# Antibody Fv design review: a MarR family EPS-associated transcriptional regulator

Target, the regulator from Pseudomonadota (possibly one domain of it): MPPPDELDLHLLRELSADPATSQRSLARRLGVSVGRINFCLRALADKGWIKASNFRRSDHKWAYAYLMTPTGVEQKLRLTRAFLQRKTLEYDRLTAELANLRREVAELPANERE

Starting Fv: VH: QVQLQQSGPRLVRPSQTLSLTCAISGDSISNVEYVWSWIRQSPSRGLEWLGRTYLGFIWENDYAVSVKSRITVNPDTSRNQFTLQLNSVTPEDTALYYCARNISDEEKFDIWGQGTLVTVSS VL: QSALTQPASVSGSPGQSITISCTGTSSNIGYSDYVSWYQQHPDKAPKVLLYEVSKRPSGVSSRFSGSKSGNTASLTISGLQAEDQADYHCSSVDSNELTVFGGGTKLTVL

A model of the two together, with the target as the first chain:
Amino acid sequence: MPPPDELDLHLLRELSADPATSQRSLARRLGVSVGRINFCLRALADKGWIKASNFRRSDHKWAYAYLMTPTGVEQKLRLTRAFLQRKTLEYDRLTAELANLRREVAELPANERE
Amino acid sequence: QVQLQQSGPRLVRPSQTLSLTCAISGDSISNVEYVWSWIRQSPSRGLEWLGRTYLGFIWENDYAVSVKSRITVNPDTSRNQFTLQLNSVTPEDTALYYCARNISDEEKFDIWGQGTLVTVSS
Amino acid sequence: QSALTQPASVSGSPGQSITISCTGTSSNIGYSDYVSWYQQHPDKAPKVLLYEVSKRPSGVSSRFSGSKSGNTASLTISGLQAEDQADYHCSSVDSNELTVFGGGTKLTVL
């Protein structure tokens, strides 16, 4: 069961919140290189999940935006569900590990009775 | 070895347009990890960042507020170079002009051109 | 007026340590850790000494160190040498993601 690309989900969430963000700002906020952001955004555009365009907000100002397509919105939901499933499994594993560690610590004083 | 070589006129009259070119060798202007920038220096203002161009999905530009109404920075991918145009110059635009490469992830100007002293005088 | 304030000049004797300050605001120096320092000898282009406050590019002496506290960044040069005599410039990225520079500091080695 391969996990979906978590960077794709994080990008789609950031773009949903701010379509006019820059690749440099995305790289900074997500803690990855601008080269990796550029590659992933191009891949999302190639899949038809986003489109990138210049648009005018005022007479003398251009803004650059990454707009999710209807397909991109569907894929964001799919990735969100997949991410939740993986995190739920991770939570379950960590819960079991903590239970094991607590048992191991509880046994340490008994081992000292020698 | 990456190098930046500047060219352009050194004397410009007031109200005219200052135009400079920066040729890149040893790397591609289309490398998305780099930002191609113009910076000028004068005794009264020190170093002053003017603007940049870089490749996102399309070519993008950012300009300093102080010159935003007068500046254009253009890439020329076929010649692997970028240009500065500064319109309506005054003697206050007299400065030593540098082009420089910025490494985007580090915000570091690591390669500089040789500098071009441009005098704006009647 | 430069966005970042540096002393116009500093001086020191060989072997001493000196510190050059770079003071901005919460909108630039205080905004992020994208603070860089450049050394410039007469008739030469600037050369990067430090980036991201304290990181040294390959080939830069460990005598150069950097720090930041609040809205002030500092460049420290230890073991001052004659060839350190130069102009020093700080830079930062402001809250609009644009680069700003300090006014520069002339270091004289006595």

The site combines basic and nonpolar surfaces. Target Arg24 and Arg28 project from a helix toward acidic residues in both CDR3 loops, while Val34 and Asn38 meet heavy CDR3 and CDR1. Helical Leu41, Arg42 and Ala45 join strand residues Ala52, Tyr64 and Tyr66 in a largely hydrophobic patch that receives heavy CDR2.

Binder residues are labelled heavy or light, and numbering is sequential along each chain. All structures and binding outcomes here come from computational prediction, not measurement. Each trial modifies the current lead, initially the starting Fv, and its changes carry forward only if it scores above that lead.

## The polar rim and the hydrophobic patch

Trial 1 puts leucine in place of heavy Val32, asparagine in place of heavy Arg52 and methionine in place of heavy Glu60. Predicted binding is reduced. In the lead, the valine rests on target Asn38 and the glutamate on Tyr64, while the arginine sits near the like charge of Arg24. Any relief of repulsion seems outweighed, but the variant has no reliable pose to show how.

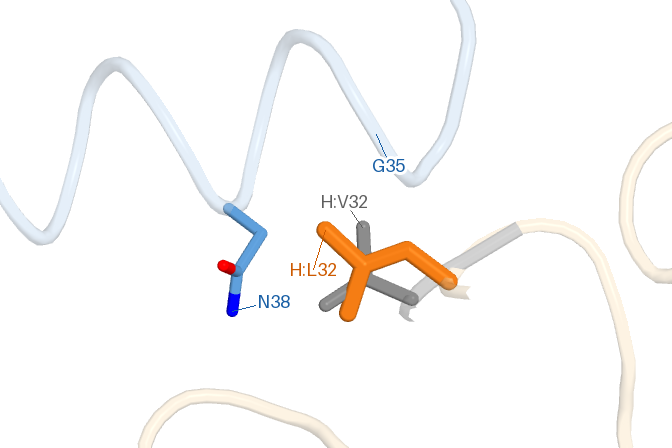
Leucine in place of heavy Val32 near target Gly35 and Asn38, with the old side chain gray, the new one orange and target residues blue. Throughout, dashed lines are the polar contacts of just the one model drawn; a bond that most other predictions lack is treated as absent in the text.

Trial 2, with glutamine in place of heavy Glu60 and alanine in place of light Glu97, scores below the current lead. Both changes remove negative charge near a basic surface, and alanine cannot keep the light glutamate's salt bridge to target Arg28. This is a plausible cost, though the new contacts are uncertain.

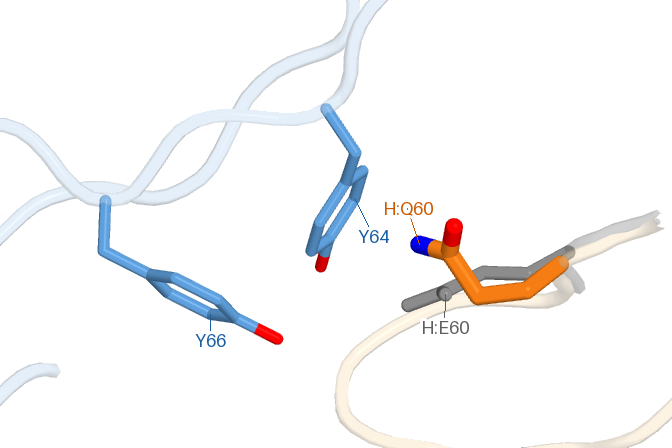
Glutamine in place of heavy Glu60, overlaid on the earlier pose with target Tyr64 and Tyr66.

Trial 3 uses leucine in place of heavy Phe57 and aspartate in place of heavy Glu107. The pair is computed to be favorable and carries forward. Leucine retains packing on target Leu41, Arg42, Ala52 and Tyr66 but gives up Ala45 and Tyr64. The shorter acid keeps the salt bridge to Arg24 and loses that to Arg28. Heavy Glu60 gains a hydrogen bond to target Tyr66, which may compensate, although the contacts do not fully explain the gain.

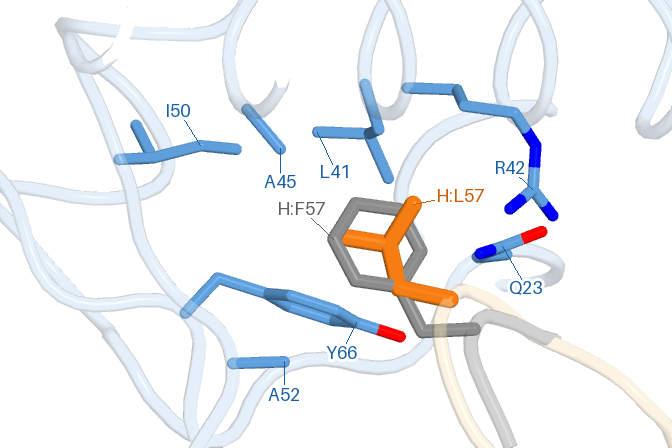
Leucine in place of heavy Phe57 among target Leu41, Arg42, Ala45, Ala52 and Tyr66.

## The CDR3 loops and heavy position 57

Trial 4 introduces phenylalanine in place of heavy Asn102, tryptophan in place of heavy Ser104 and glutamine in place of light Glu97. Predicted binding is greatly reduced. Both original heavy residues graze target Arg24, the serine also reaches Val34, and the glutamate now lies against Ser25. The large rings may crowd this area, but no dependable pose confirms it.

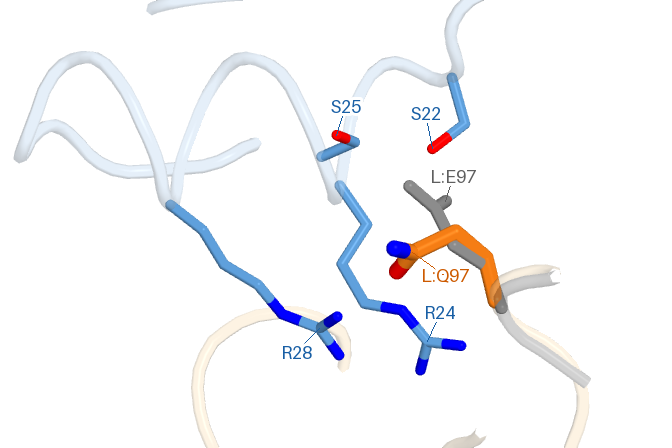
Glutamine in place of light Glu97, overlaid on the earlier pose with target Ser22, Arg24, Ser25 and Arg28.

In trial 5, tyrosine in place of heavy Leu57 and lysine in place of light Val93 are predicted to be strongly deleterious. The variant cannot be placed with confidence. Tyrosine may force a hydroxyl into the patch that leucine occupies, and lysine would add positive charge where valine skims target Arg24 and Arg28.

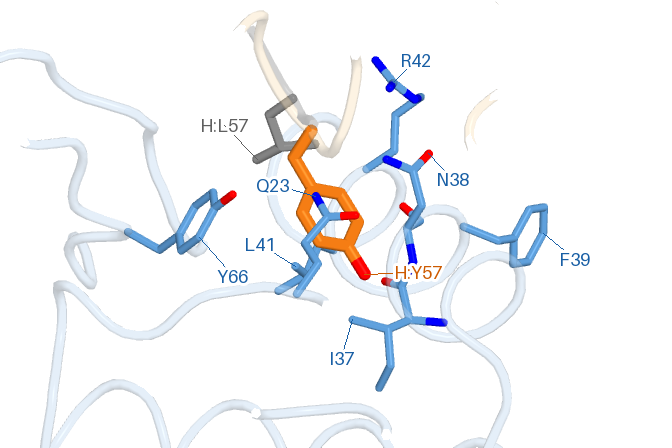
Tyrosine in place of heavy Leu57, overlaid on the earlier pose with target Asn38, Leu41, Arg42 and Tyr66.

Trial 6 puts tyrosine in place of both heavy Ser104 and light Glu97, and scores far below the current lead. Its geometry is unresolved. As in trial 4, an aromatic ring beside target Arg24 and Val34 accompanies loss of the acid beside Ser25, so crowding and charge remain equally possible causes.

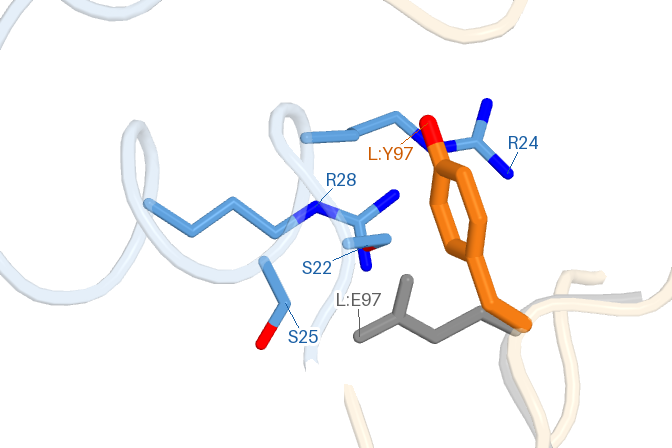
Tyrosine in place of light Glu97, overlaid on the earlier pose with target Ser22, Arg24, Ser25 and Arg28.

Trial 7 combines phenylalanine in place of heavy Leu57, lysine in place of heavy Ile103 and aspartate in place of light Glu97. The set is computed to be highly unfavorable, with no trustworthy pose. Phenylalanine fits the patch in the starting Fv, which makes the other changes likelier causes. The isoleucine makes no lasting target contact, but lysine there could repel the basic site, and aspartate may fall short of target Ser25.

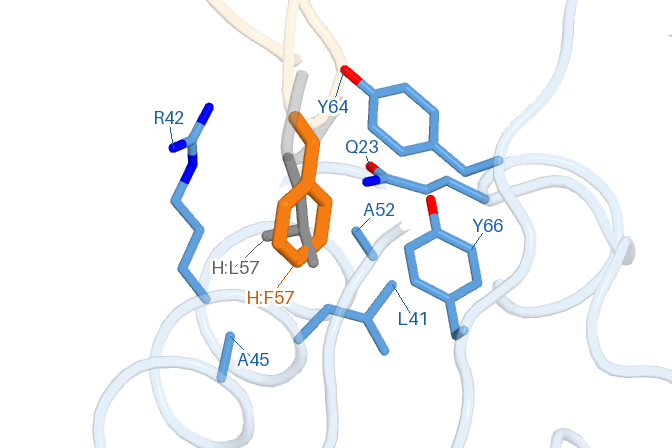
Phenylalanine in place of heavy Leu57 among target Leu41, Arg42, Ala45, Tyr64 and Tyr66.

Trial 8 combines phenylalanine in place of heavy Leu57, glutamine in place of heavy Trp59 and isoleucine in place of heavy Ser104. Predicted binding is improved, and this becomes the current lead. Isoleucine packs against target Arg24 and Val34, which serine only brushes, suggesting that a moderate aliphatic group fills the space well. Phenylalanine adds target Ala45 to leucine's packing and makes backbone hydrogen bonds to Gln23 and Asn38. Neither residue at heavy position 59 engages the target steadily.

The surrounding contacts also shift. Heavy Tyr54 settles against target Gln23 and Val34, and heavy Ile58 gains a backbone hydrogen bond to Gln23. Heavy Gly56 loses its backbone bonds to target Asn38 and Arg42, and heavy Glu60 its bond to Tyr66. No single change can take the credit.

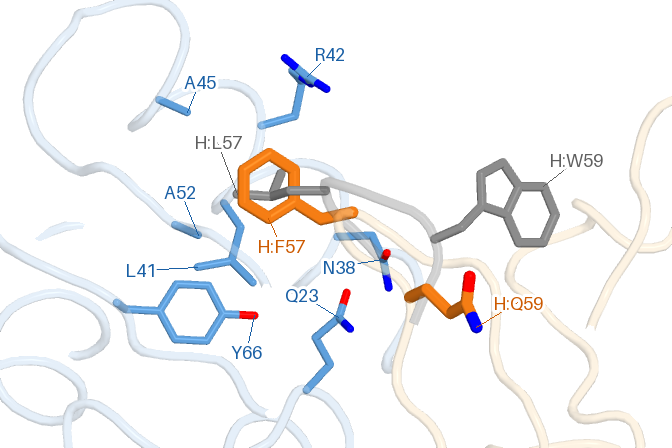
Phenylalanine in place of heavy Leu57 and glutamine in place of heavy Trp59, with target Gln23, Asn38, Leu41, Arg42 and Tyr66.

## Around target Gln23, Val34 and Asn38

Trial 9 has alanine in place of heavy Val32, proline in place of heavy Gln59 and leucine in place of light Thr99. It scores below the current lead. Alanine loses valine's packing on target Asn38, while proline gains only a glancing contact with Tyr64 and may strain heavy CDR2. Light position 99 has no persistent contact either way.

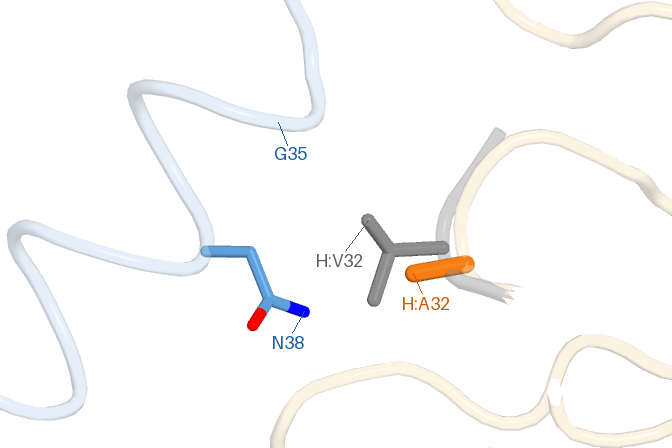
Alanine in place of heavy Val32 near target Gly35 and Asn38.

Trial 10 puts phenylalanine in place of heavy Tyr54, glutamate in place of heavy Asp107 and valine in place of light Thr99. Predicted binding is essentially unchanged, so the lead stands. The ring keeps its packing on target Gln23 and Val34 but loses the hydrogen bond to Asn38. The acid still pairs with Arg24, and the light valine makes no steady contact. Heavy Val32 and Asp105 lose packing, and heavy Phe57 its backbone bond to target Gln23, with no evident net cost.

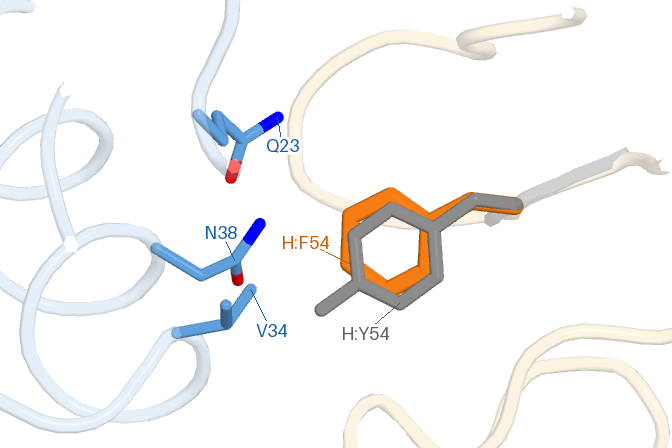
Phenylalanine in place of heavy Tyr54 beside target Gln23, Val34 and Asn38.

In trial 11, asparagine in place of both heavy Tyr54 and heavy Glu60, with glutamine in place of heavy Ile104, is predicted to be severely deleterious. In the lead, the glutamate lies against target Ser22 and hydrogen-bonds to the side chain and backbone of Gln23, while the tyrosine and isoleucine cover Val34. No clear pose emerges, but the amides probably sacrifice nonpolar packing and, at position 60, reach and charge.

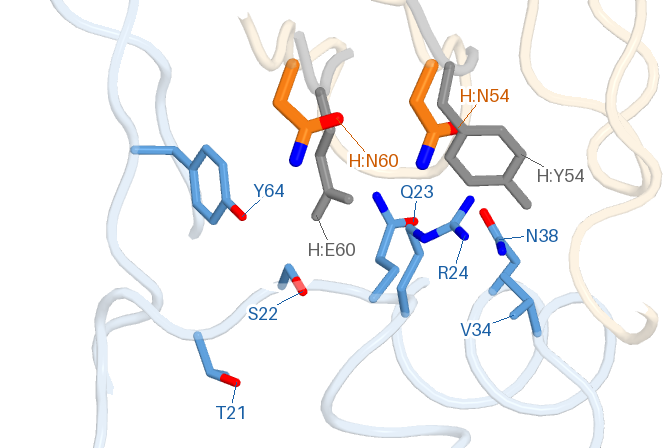
Asparagine in place of heavy Glu60 and Tyr54, overlaid on the earlier pose with target Ser22, Gln23, Val34 and Asn38.

Trial 12 introduces tryptophan in place of heavy Val35, leucine in place of heavy Asp105 and threonine in place of heavy Asp107. Predicted binding is sharply reduced, and the pose is uncertain. Leucine cannot reproduce the aspartate's hydrogen bond to the backbone of target Val34, nor threonine the salt bridge to Arg24. Tryptophan may also crowd that arginine, which valine just reaches.

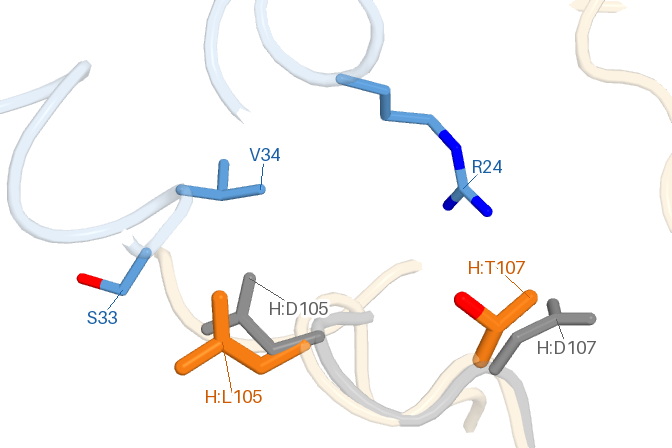
Leucine in place of heavy Asp105 and threonine in place of heavy Asp107, overlaid on the earlier pose with target Arg24, Ser33 and Val34.

Trial 13, with isoleucine in place of heavy Val32 and asparagine in place of both heavy Gly56 and light Glu97, scores far below the current lead. The heavy changes add bulk beside target Asn38, and the light change removes the lead's salt bridge to Arg28. Without a reliable pose, either explanation is tentative.

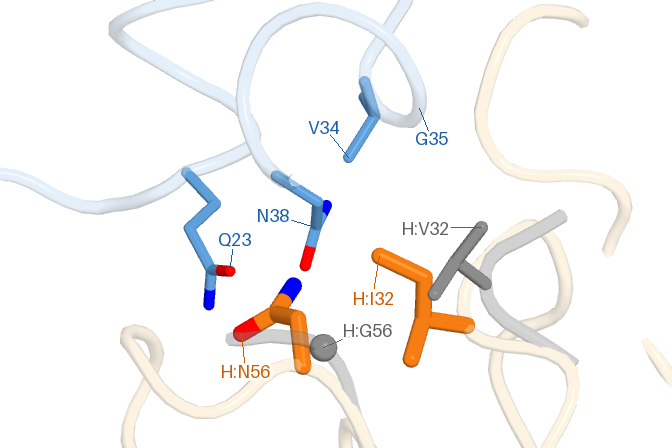
Isoleucine in place of heavy Val32 and asparagine in place of heavy Gly56, overlaid on the earlier pose with target Gln23, Val34, Gly35 and Asn38.

## Heavy CDR2 and the target's arginine pair

Trial 14 puts arginine in place of both heavy Glu60 and light Tyr34, which is computed to be very unfavorable. The original residues hydrogen-bond to target Gln23 and lean on Arg28, respectively. The new contacts are undetermined, but repulsion from target Arg24 and Arg28 is a reasonable inference.

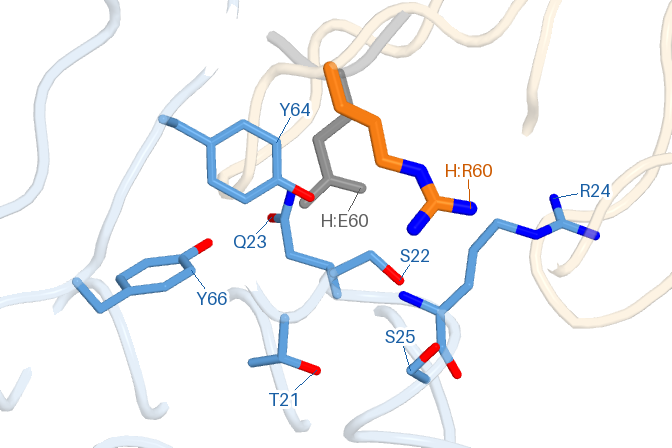
Arginine in place of heavy Glu60, overlaid on the earlier pose with target Ser22, Gln23, Arg24 and Tyr64.

Trial 15 uses leucine in place of heavy Tyr54, lysine in place of heavy Phe57 and threonine in place of heavy Ile58. Predicted binding is much reduced, with no settled pose. Lysine would bring charge into the hydrophobic patch beside target Arg42. The smaller replacements may also weaken the tyrosine's contacts with Gln23, Val34 and Asn38, and the isoleucine's with Tyr64 and Tyr66.

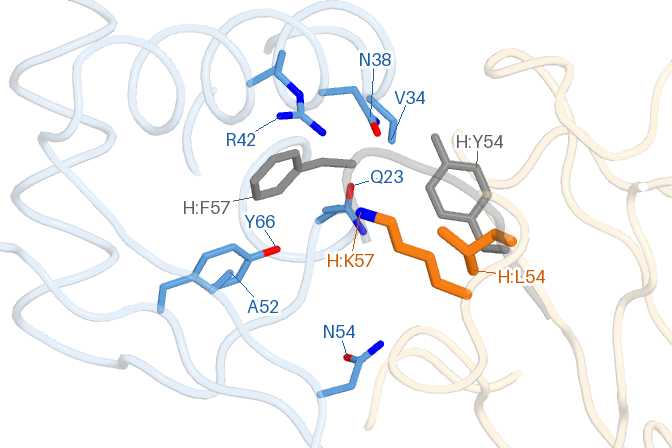
Lysine in place of heavy Phe57 and leucine in place of heavy Tyr54, overlaid on the earlier pose with target Gln23, Val34, Arg42 and Tyr66.

Trial 16 combines histidine in place of heavy Ile58, glutamine in place of heavy Glu60 and isoleucine in place of light Glu97. The set is predicted to be strongly deleterious, and its placement is unclear. It removes the same acids as trial 2, here partners of target Gln23 and Arg28, and may also disturb packing on Tyr64 and Tyr66.

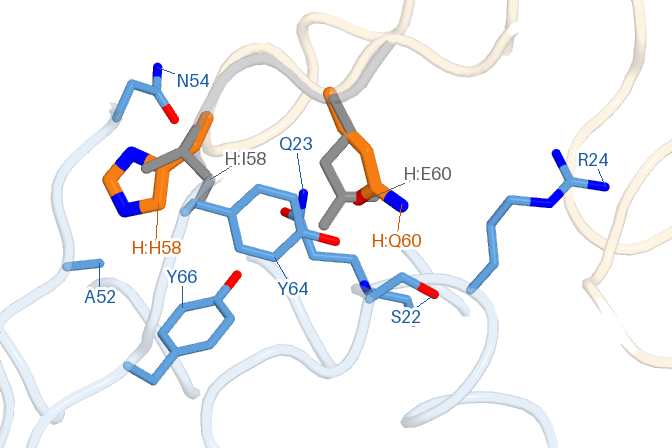
Glutamine in place of heavy Glu60 and histidine in place of heavy Ile58, overlaid on the earlier pose with target Ser22, Gln23, Tyr64 and Tyr66.

Trial 17 introduces aspartate in place of heavy Val35 and glutamate in place of both heavy Asp107 and light Tyr31. It scores above the current lead and replaces it. Aspartate turns a marginal contact with target Arg24 into a salt bridge, and the longer heavy Glu107 bridges Arg28 as well as Arg24. Light Glu31 has no steady contact where tyrosine grazes Arg28. Better charge matching probably explains the gain, though the glutamate at 107 also appears in neutral trial 10 and no change is isolated.

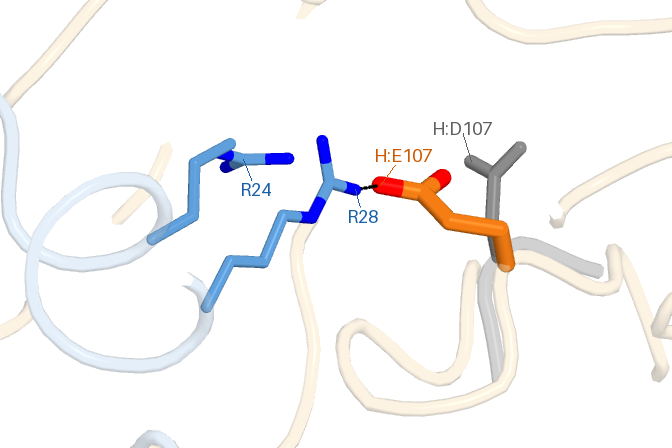
Glutamate in place of heavy Asp107 beside target Arg24 and Arg28.

## The interface as a whole

The best design overall comes from trial 17: VH: QVQLQQSGPRLVRPSQTLSLTCAISGDSISNVEYDWSWIRQSPSRGLEWLGRTYLGFIQENDYAVSVKSRITVNPDTSRNQFTLQLNSVTPEDTALYYCARNIIDEEKFDIWGQGTLVTVSS VL: QSALTQPASVSGSPGQSITISCTGTSSNIGESDYVSWYQQHPDKAPKVLLYEVSKRPSGVSSRFSGSKSGNTASLTISGLQAEDQADYHCSSVDSNELTVFGGGTKLTVL

It differs from the start by heavy Asp35, Gln59 and Ile104 and light Glu31. It scores far above the starting Fv, and its interface is predicted with moderate confidence.

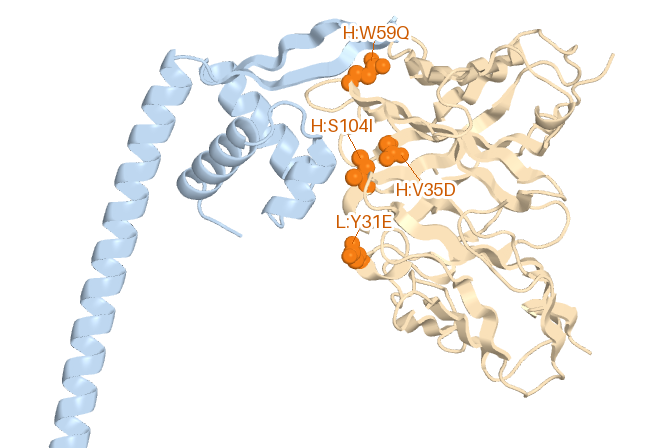
The final complex, with the target pale blue, the binder pale orange and side chains that differ from the start as orange spheres.

Because every trial combines changes, preferences at single positions are inferences. The predictions favor acids facing target Arg24 and Arg28, with aspartate at heavy 35 and either acid at heavy 107. They also favor keeping heavy Asp105 against the Val34 backbone, heavy Glu60 against Gln23, and light Glu97, which in the best design hydrogen-bonds to target Ser22 and Ser25. Every variant replacing either of those glutamates scores below its lead.

For packing, the predictions favor phenylalanine or leucine at heavy 57 in the hydrophobic patch, isoleucine at heavy 58 and 104, valine at heavy 32, an aromatic ring at heavy 54 and tyrosine at light 34. They disfavor added positive charge near the arginines, loss of the interface acids, large aromatics at heavy 104, and tyrosine or lysine at heavy 57.